A binder for this site on a DUF6527 family protein from Microbacteriaceae has to cover a chemically mixed surface. Strands, loops and a helical stretch place aromatic and aliphatic side chains close to acids and bases, so burying the nonpolar groups risks leaving a neighbouring charge without water or a partner.

The target sequence: MKVSTVRTQFVEYIPSTRDEGVLYVSTKFRTAVHNCACGCGNKVVTPIDPARWHLSWDGIDATLSPSVGNWEFPCRSHYLIQRGDVRWSTQWTDKQIKAGAQRDREARIDQLAAPGPFKRTTFVARLFAHLRRVHRRMQ

The starting design, a 74-residue minibinder: DDDDEDVVVISFPELRLRAKRGDPEFEGVDFKPRDIILTIWGDPDNPDYLIFKVKAKNRPPFTLKVNPDNIEVV

Predicted structure:
């Protein structure tokens, strides 16, 4: 069954049996997990990764940025989660769905190249930059 | 002087954070639902830590680096 809302539940461990309409957030494993909002039952894993997704929470409801695209699932669902609301990119043709996924992908690539609140480098590159600061004293 | 890391407790409706001391005016403060926006991501310089950016009404935004072991789900 399609869900139109998700509630946020912080957990230490993501449960193996998950309720529909719940966005589970594990700070321990730095990930958010929910069952696909279309009702297909597939597990959607959204890593909390500064280069890919930001999780915002207002004390009740979560926002994931950017959109969730499950194009590898048979349902090919694509939606936003904004303040707990599921906002569908709905009944588009395959061409329209691909165009929307392309815009999301391009926005994500731009985000990696011009970082927001973090430095512009990727997580791996920031780790290497940290190590380089130590290494540069060896010259 | 005291360079040992002290734990500051910051309370949210479903989370209690034990964070490095940085702003004592938040100690003992319970944030109400919808009066905050909490943005959470992994610390790219220290993969064992999370960064919590807290925006609350009538306060400047602040940032905490939190070991997940210091986060209590309530």
């Amino acid at each position: 069954m399609k869900v139109s809302t998700v509630r946020t539940q912080f957990v230490e461990y993501i449960p193996s049996t998950r309720d529909e309409g719940v966005l589970y957030v594990s700070t321990k494993f730095r990930t958010a997990v929910h069952n696909c909002a279309c009702g297909c039952g597939n597990k959607v894993v959204t890593p909390i990764d500064p280069a890919r997704w930001h999780l915002s929470w207002d004390g009740i409801d979560a926002t994931l940025s950017p959109s969730v695209g499950n194009w590898e699932f048979p349902c090919r669902s694509h939606y936003l989660i904004q303040r707990g609301d599921v906002r569908w990119s709905t009944q588009w043709t395959d061409k329209q769905i691909k165009a929307g996924a392309q815009r999301d992908r391009e926005a994500r690539i731009d985000q990696l190249a011009a970082p927001g609140p973090f430095k512009r480098t990727t997580f791996v590159a920031r780790l290497f930059a940290h190590l380089r600061r130590v290494h540069r004293r060896m010259q | 002087d005291d360079d040992d890391e002290d734990v500051v407790v910051i309370s949210f409706p479903e989370l209690r954070l034990r964070a490095k001391r940085g702003d004592p005016e938040f100690e003992g403060v319970d944030f109400k639902p919808r009066d905050i926006i909490l943005t959470i991501w992994g610390d790219p310089d220290n993969p064992d830590y999370l960064i919590f950016k807290v925006k609350a009404k009538n306060r400047p935004p602040f940032t905490l680096k939190v070991n997940p072991d210091n986060i209590e789900v309530v």

Every structure here is computed, and every statement about binding rests on a prediction of the interface, with nothing measured. Each step mutates the best design so far, called the parent, and is compared with it. Mutated residues always belong to the binder.

Step 1 puts isoleucine in place of Pro33 and glutamate in place of Ile37, and predicted binding is reduced. In the parent, Pro33 sits in a loop against target Ile60, while Ile37, on the third strand, grazes target Ser56, Trp57 and Asp58. The variant cannot be placed reliably. Losing proline's rigidity or bringing an acid near Asp58 could each be responsible. The parent stays.

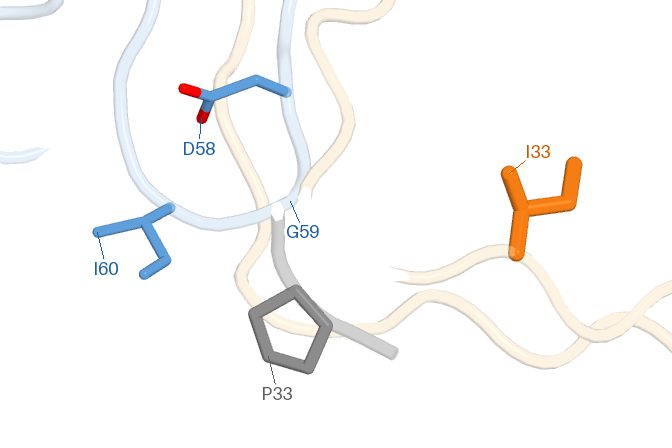
Isoleucine in place of Pro33, overlaid on the parent's pose near target Asp58, Gly59 and Ile60, with the old side chain gray, the new one orange and target residues blue. Throughout, dashed lines are the polar contacts of just the one model drawn; the text follows the consensus of the predictions, so the two can differ.

Step 2, with methionine in place of Pro13, proline in place of Ile37 and isoleucine in place of Asp45, gives a poorer predicted binder. Of the two loop residues, Pro13 only brushes target Trp57 and Gly59, and Asp45 has no lasting contact. No dependable pose emerges. Proline lacks an amide hydrogen and may disturb the third strand, though its effect is not isolated.

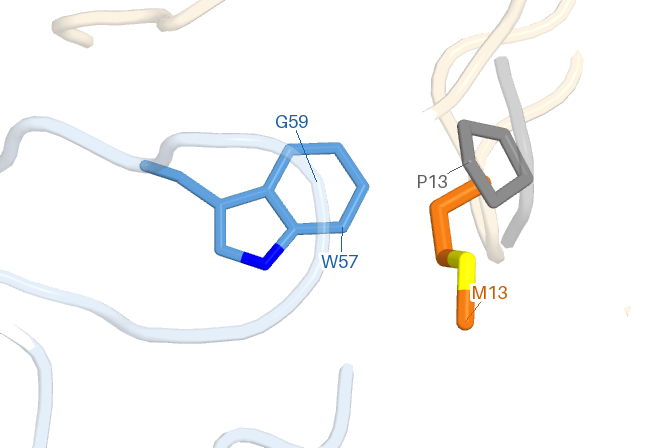
Methionine in place of Pro13, overlaid on the parent's pose beside target Trp57 and Gly59.

Step 3 brings methionine in place of Leu15, arginine in place of Leu50 and valine in place of Ile71, for a predicted loss. All three original residues pack against the target from strands: Leu15 on Phe10, Leu50 on Thr27 and Arg30, and Ile71 on Thr27. The variant's placement is uncertain, but a positive charge beside target Arg30 is one plausible cost. These mutations are dropped.

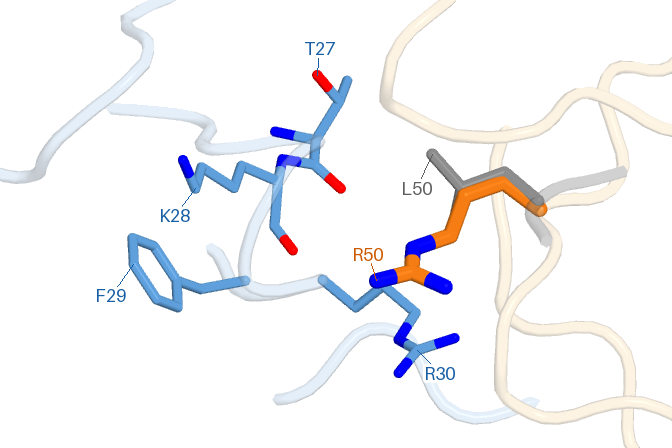
Arginine in place of Leu50, overlaid on the parent's pose by target Thr27, Lys28, Phe29 and Arg30.

In step 4, leucine in place of Pro44 leaves predicted binding unchanged. The loop proline has no stable contact, whereas leucine reaches target Pro50. The added packing brings no evident benefit, and the parent is retained.

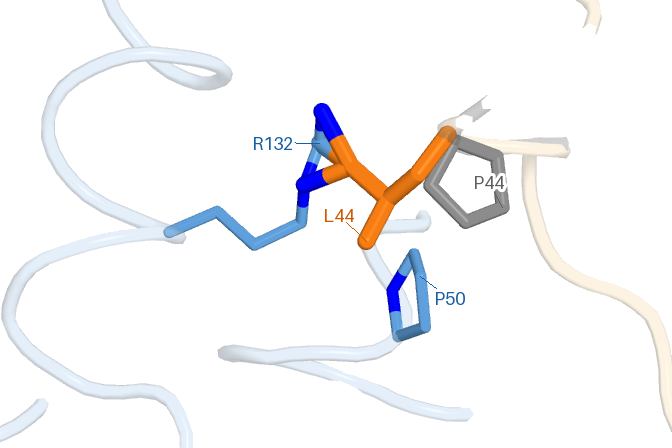
Leucine in place of Pro44 near target Pro50 and Arg132, with the parent overlaid on the new pose.

Step 5 combines isoleucine in place of Pro33 with methionine in place of Ile37, and predicted affinity is much lower. Again there is no trustworthy pose. Methionine is neutral, so charge at position 37 cannot explain both this result and step 1. Their shared loss of the proline that rests on target Ile60 is a candidate, but it is never tested alone.

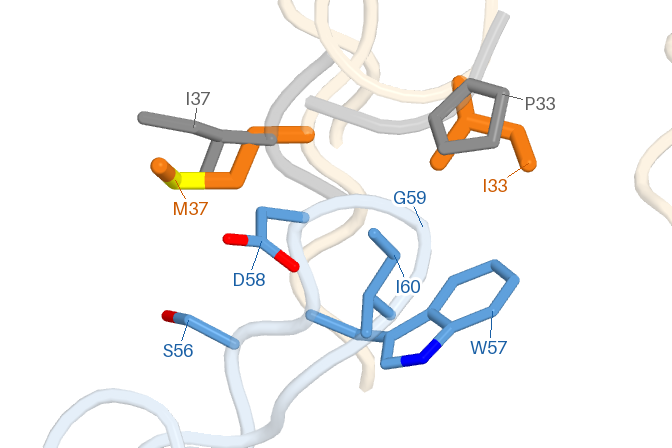
Isoleucine in place of Pro33 and methionine in place of Ile37, overlaid on the parent's pose along target Ser56 to Ile60.

Step 6 has methionine in place of Phe12, isoleucine in place of Arg34 and valine in place of Ile40, a set predicted to be damaging. In the parent, Phe12 on the first strand packs on target Trp57, and Ile40 on the third pairs its backbone with target Leu55. Loop residue Arg34 bonds to the backbone of target Asp58, forms salt bridges with Asp58 and Asp61, and touches Ile60. With so much altered and no reliable pose, the cause stays open and the parent stands.

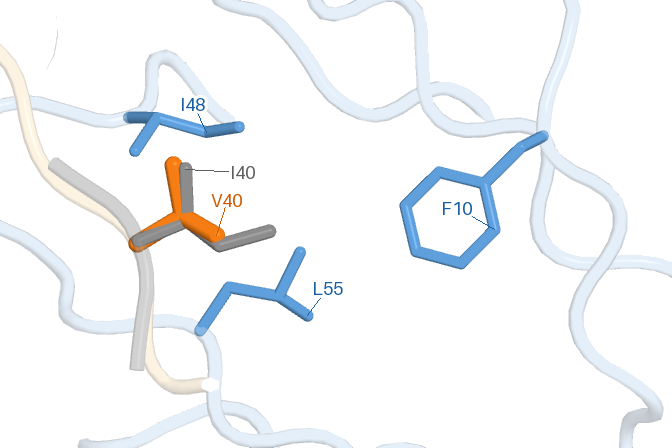
Valine in place of Ile40, overlaid on the parent's pose among target Phe10, Ile48 and Leu55.

With lysine in place of Leu38, step 7 yields a poorer predicted binder. Leu38, on the third strand, hydrogen-bonds to the backbone of target Trp57 and packs against that residue. The variant has no well-defined pose. Lysine could in principle make the same backbone bond, so the likely fault is a charged side chain where the tryptophan favors a nonpolar neighbour. Leucine stays.

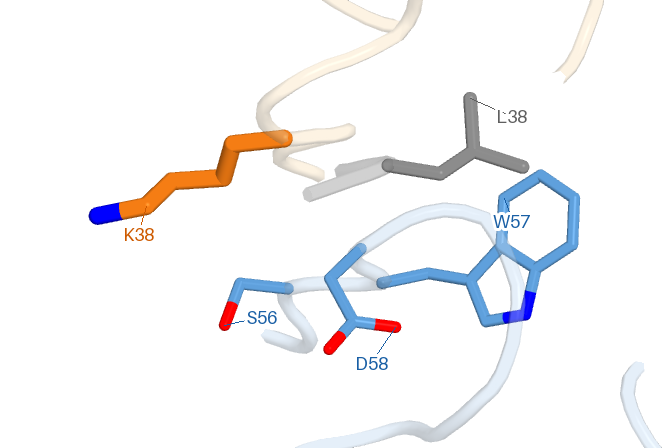
Lysine in place of Leu38 beside target Ser56, Trp57 and Asp58.

In step 8, alanine in place of Asp48 and leucine in place of Phe52 are predicted to be tolerated. Loop position 48 skims target Arg30 with either side chain, and position 52, on the fourth strand, has no persistent contact either way. The pose shifts and binder Val73 leaves target Val11. Neither mutation is kept.

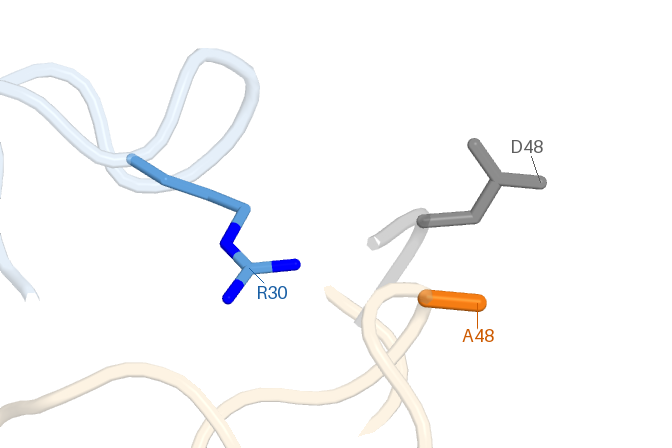
Alanine in place of Asp48 near target Arg30.

Step 9 introduces glutamate in place of Asp35, leucine in place of Ile36 and valine in place of Pro68, all in loops, and predicted binding is improved. Position 35 remains out of steady contact, and position 36 trades packing on target Gly59 for a light touch on Trp57 and Asp58. Pro68 meets only target Lys28, while valine also reaches Thr27 and Arg30, whose side chains offer nonpolar carbons to pack against. Elsewhere, binder Phe12 gains target Asp58 and Gly59, the backbone of binder Pro13 bonds to Trp57, and binder Val73 loses Val11. The broader packing may explain the gain, though no mutation can be credited alone. This variant becomes the parent.

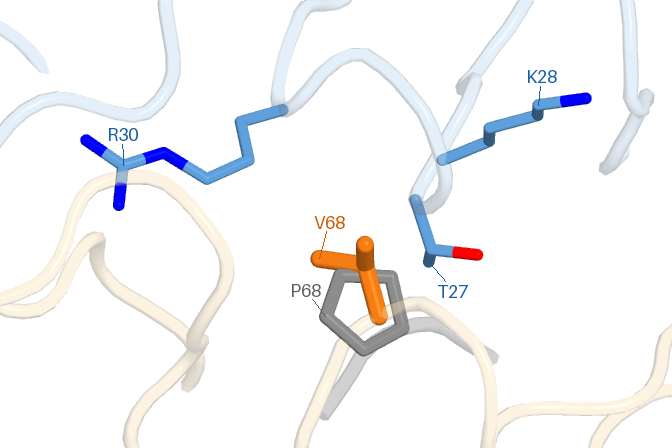
Valine in place of Pro68 by target Thr27, Lys28 and Arg30, with the earlier binder overlaid on the new pose.

For step 10, lysine in place of Leu15 and methionine in place of Ile37 lower the predicted affinity. The binder adopts a different pose. Met37 packs on target Ser56, Trp57 and Asp58, which isoleucine only grazes, but Lys15 gives up the contact with target Phe10. Uncovering that aromatic ring may cost more than methionine adds, or methionine may itself favor a poorer arrangement. Both are discarded.

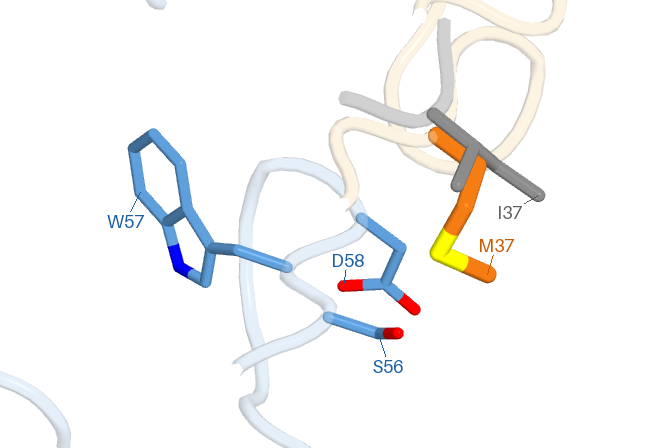
Methionine in place of Ile37 along target Ser56, Trp57 and Asp58, with the parent overlaid on the new pose.

Step 11 puts valine in place of Arg34 and isoleucine in place of Val68, and the result is a large predicted loss. Val34 retains none of arginine's contacts, including the backbone bond to target Asp58 and the salt bridges to Asp58 and Asp61. Ile68 holds target Lys28 and Arg30 but loses Thr27. As the pose shifts, binder Pro33 leaves target Ile60 and binder Pro13 loses its bond to Trp57. The loop around position 34 appears to come away from the target, although either mutation could contribute. The parent stays.

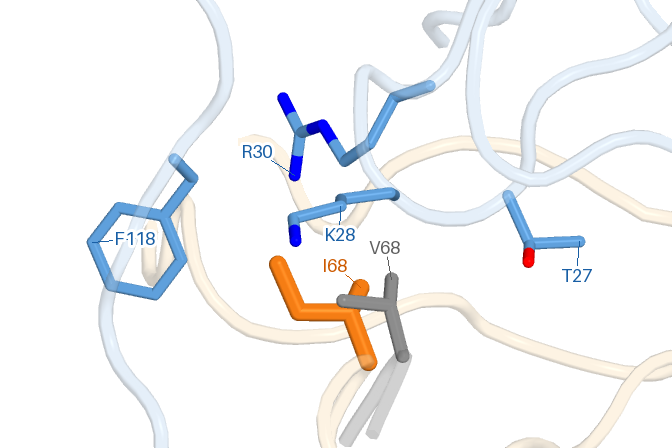
Isoleucine in place of Val68 near target Thr27, Lys28, Arg30 and Phe118, with the parent overlaid on the new pose.

Step 12, with glycine in place of Glu14 and threonine in place of Trp41, is predicted to be advantageous. Loop residue Glu14 packs on target Phe10 and Trp57, which glycine hardly reaches. On the third strand, threonine keeps tryptophan's contact with target His54. The pose shifts, so that binder Leu38 packs on Trp57 and binder Val73 regains Val11, while binder Phe12 loses Trp57, Asp58 and Gly59. Removing an acid from between aromatic rings may help, as may shedding bulk, but the contacts do not settle it. Both mutations carry forward.

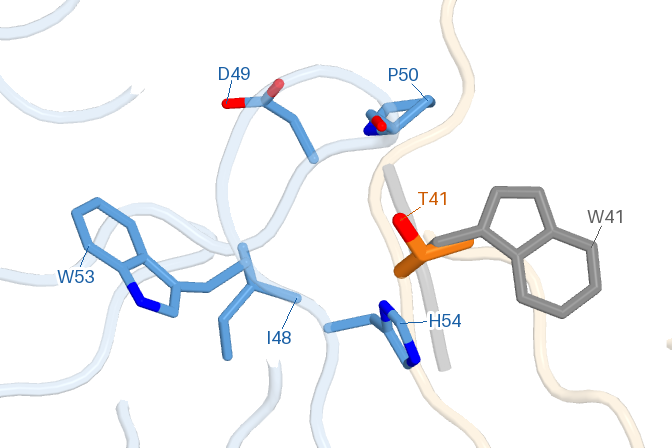
Threonine in place of Trp41 near target Pro50, Trp53 and His54, with the earlier binder overlaid on the new pose.

In step 13, aspartate in place of Glu27 makes no difference to predicted binding. Neither acid makes a steady target contact from this loop, and the parent is kept.

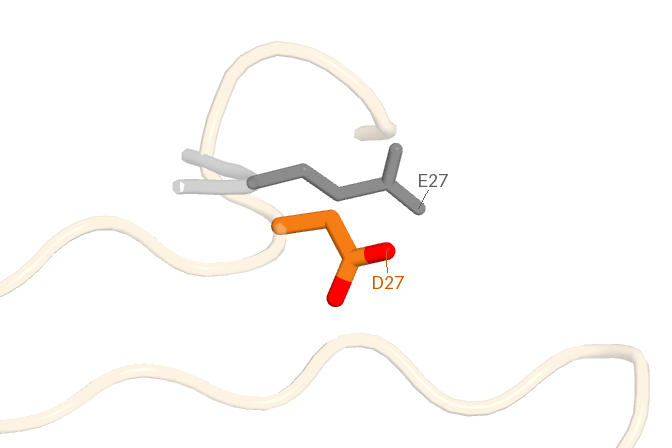
Aspartate in place of Glu27, with no target residue close enough to draw.

Step 14 places glutamate in place of Lys55 and gives a better predicted binder. Lysine, on the fourth strand, has no lasting contact. Glutamate forms a salt bridge with target Arg105 and packs on Ile109, both helical residues. The pose adjusts, returning binder Phe12 to target Trp57, Asp58 and Gly59 while binder Leu38 loses its packing on Trp57. This mutation acts alone, and the simplest reading is that an acid complements an arginine that lysine would repel. It joins the parent.

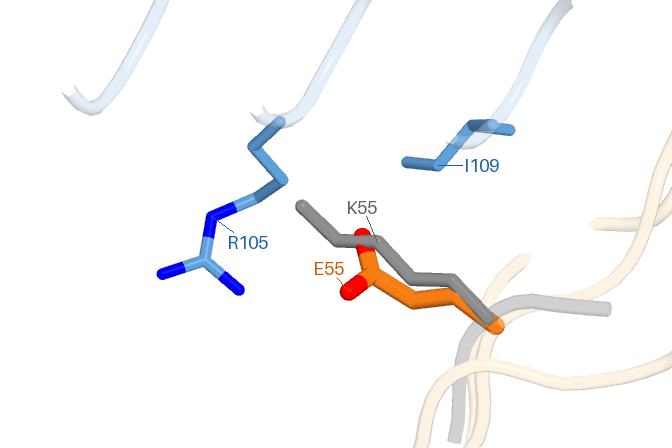
Glutamate in place of Lys55 by target Arg105 and Ile109, with the earlier binder overlaid on the new pose.

Step 15 has arginine in place of Pro44, lysine in place of Asn46 and glutamine in place of Val73, and predicted affinity holds level. In the loop, position 44 loosens its contact with target Pro50, and position 46 loses its backbone bond to target Arg30. On the sixth strand, Gln73 keeps target Phe10 and Val11, adds Glu12 and hydrogen-bonds to Thr27. Binder Arg59 also reaches target Phe118. Gains and losses may cancel, and nothing is carried forward.

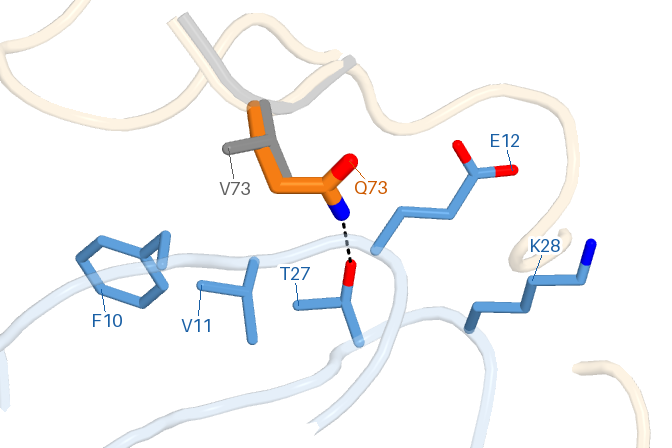
Glutamine in place of Val73 near target Phe10, Val11, Glu12 and Thr27, with the parent overlaid on the new pose.

In step 16, glutamine in place of Gly42 reduces predicted binding. Glycine, on the third strand, lies lightly against target Arg30, Ile48, Asp49 and Pro50, whereas glutamine packs on Arg30. Binder Ile40 gains target Phe10 and binder Asp48 forms a salt bridge with Arg30. However, binder Phe12 loses Asp58 and Gly59, and binder Glu35 loses a bond to the backbone of target Gly116. A side chain here probably crowds a close approach and disturbs contacts farther away. Glycine stays.

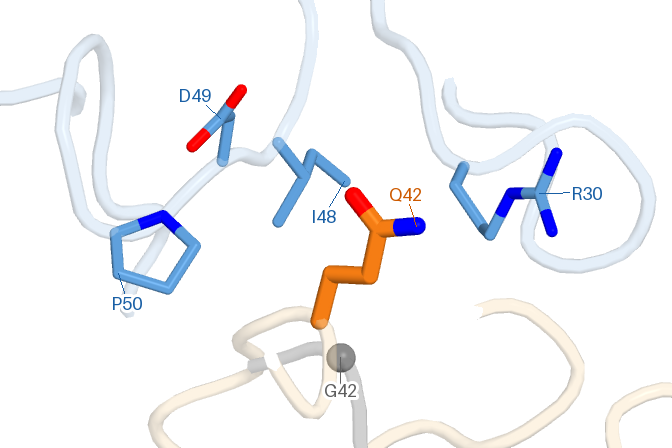
Glutamine in place of Gly42 among target Arg30, Ile48, Asp49 and Pro50.

Step 17 pairs aspartate in place of Glu27 with glycine in place of Arg34, and predicted binding is unchanged. Position 27 loses a faint contact with target Arg126. Gly34 gives up the salt bridges and the packing on target Asp58 and Ile60, but keeps the backbone bonds to Asp58 and Ala113 and removes a like charge near target Arg83. Binder Phe12 loses its packing, while binder Leu15, Leu38 and Ile40 gain target Thr27, Trp57 and Leu55, respectively. Set beside steps 6 and 11, this suggests that the backbone at position 34 matters more than the charge, and that branched isoleucine or valine may fit it poorly. The parent is retained.

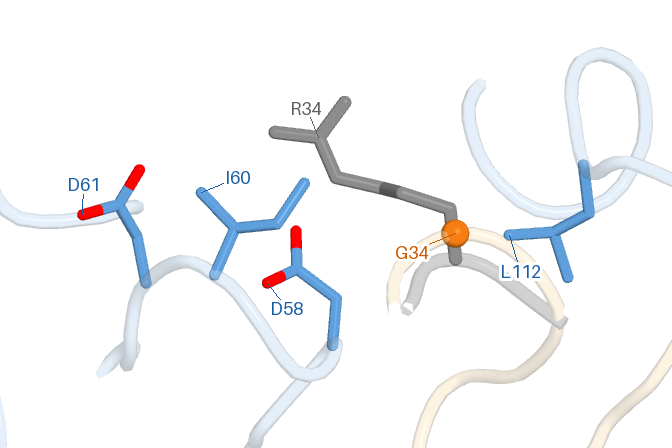
Glycine in place of Arg34 near target Asp58, Ile60, Asp61 and Leu112.

The best design is the one from step 14, a far better predicted binder than the start, with a confidently modelled interface. It carries Gly14, Glu35, Leu36, Thr41, Glu55 and Val68.

Its sequence: DDDDEDVVVISFPGLRLRAKRGDPEFEGVDFKPRELILTITGDPDNPDYLIFKVEAKNRPPFTLKVNVDNIEVV

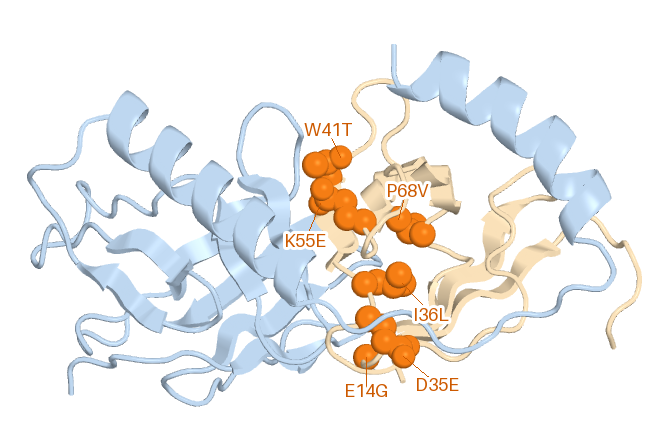
The final complex, with the target pale blue, the binder pale orange and the side chains that differ from the start shown as orange spheres.

For this target, the predictions favor a binder that pairs its backbone with the exposed strand and adjoining loop: binder Ile40 with target Leu55, Leu38 with Trp57, and position 34 with Asp58 and Ala113. Nonpolar side chains surround this pairing, with binder Phe12 on target Trp57, Leu15 on Phe10, Pro33 on Ile60, and Ile37 on Arg108, Ile109 and Leu112. Binder Leu50, Val68 and Ile71 cover target Thr27, while the backbone of the binder loop from Asp43 to Tyr49 holds target Arg30. Small residues at 14 and 41 and valine at 68 are favored, though only as parts of combined changes.

The clearest single-position preferences in the predictions are an acid at 55 facing target Arg105, leucine over lysine at 38, and glycine over glutamine at 42. With less certainty, they argue against positive charges at 15 and 50, isoleucine or valine at 34, and replacing Pro33 or Ile37. Positions 27, 44, 48 and 52 tolerate the changes tried, and an added contact does not by itself raise predicted affinity.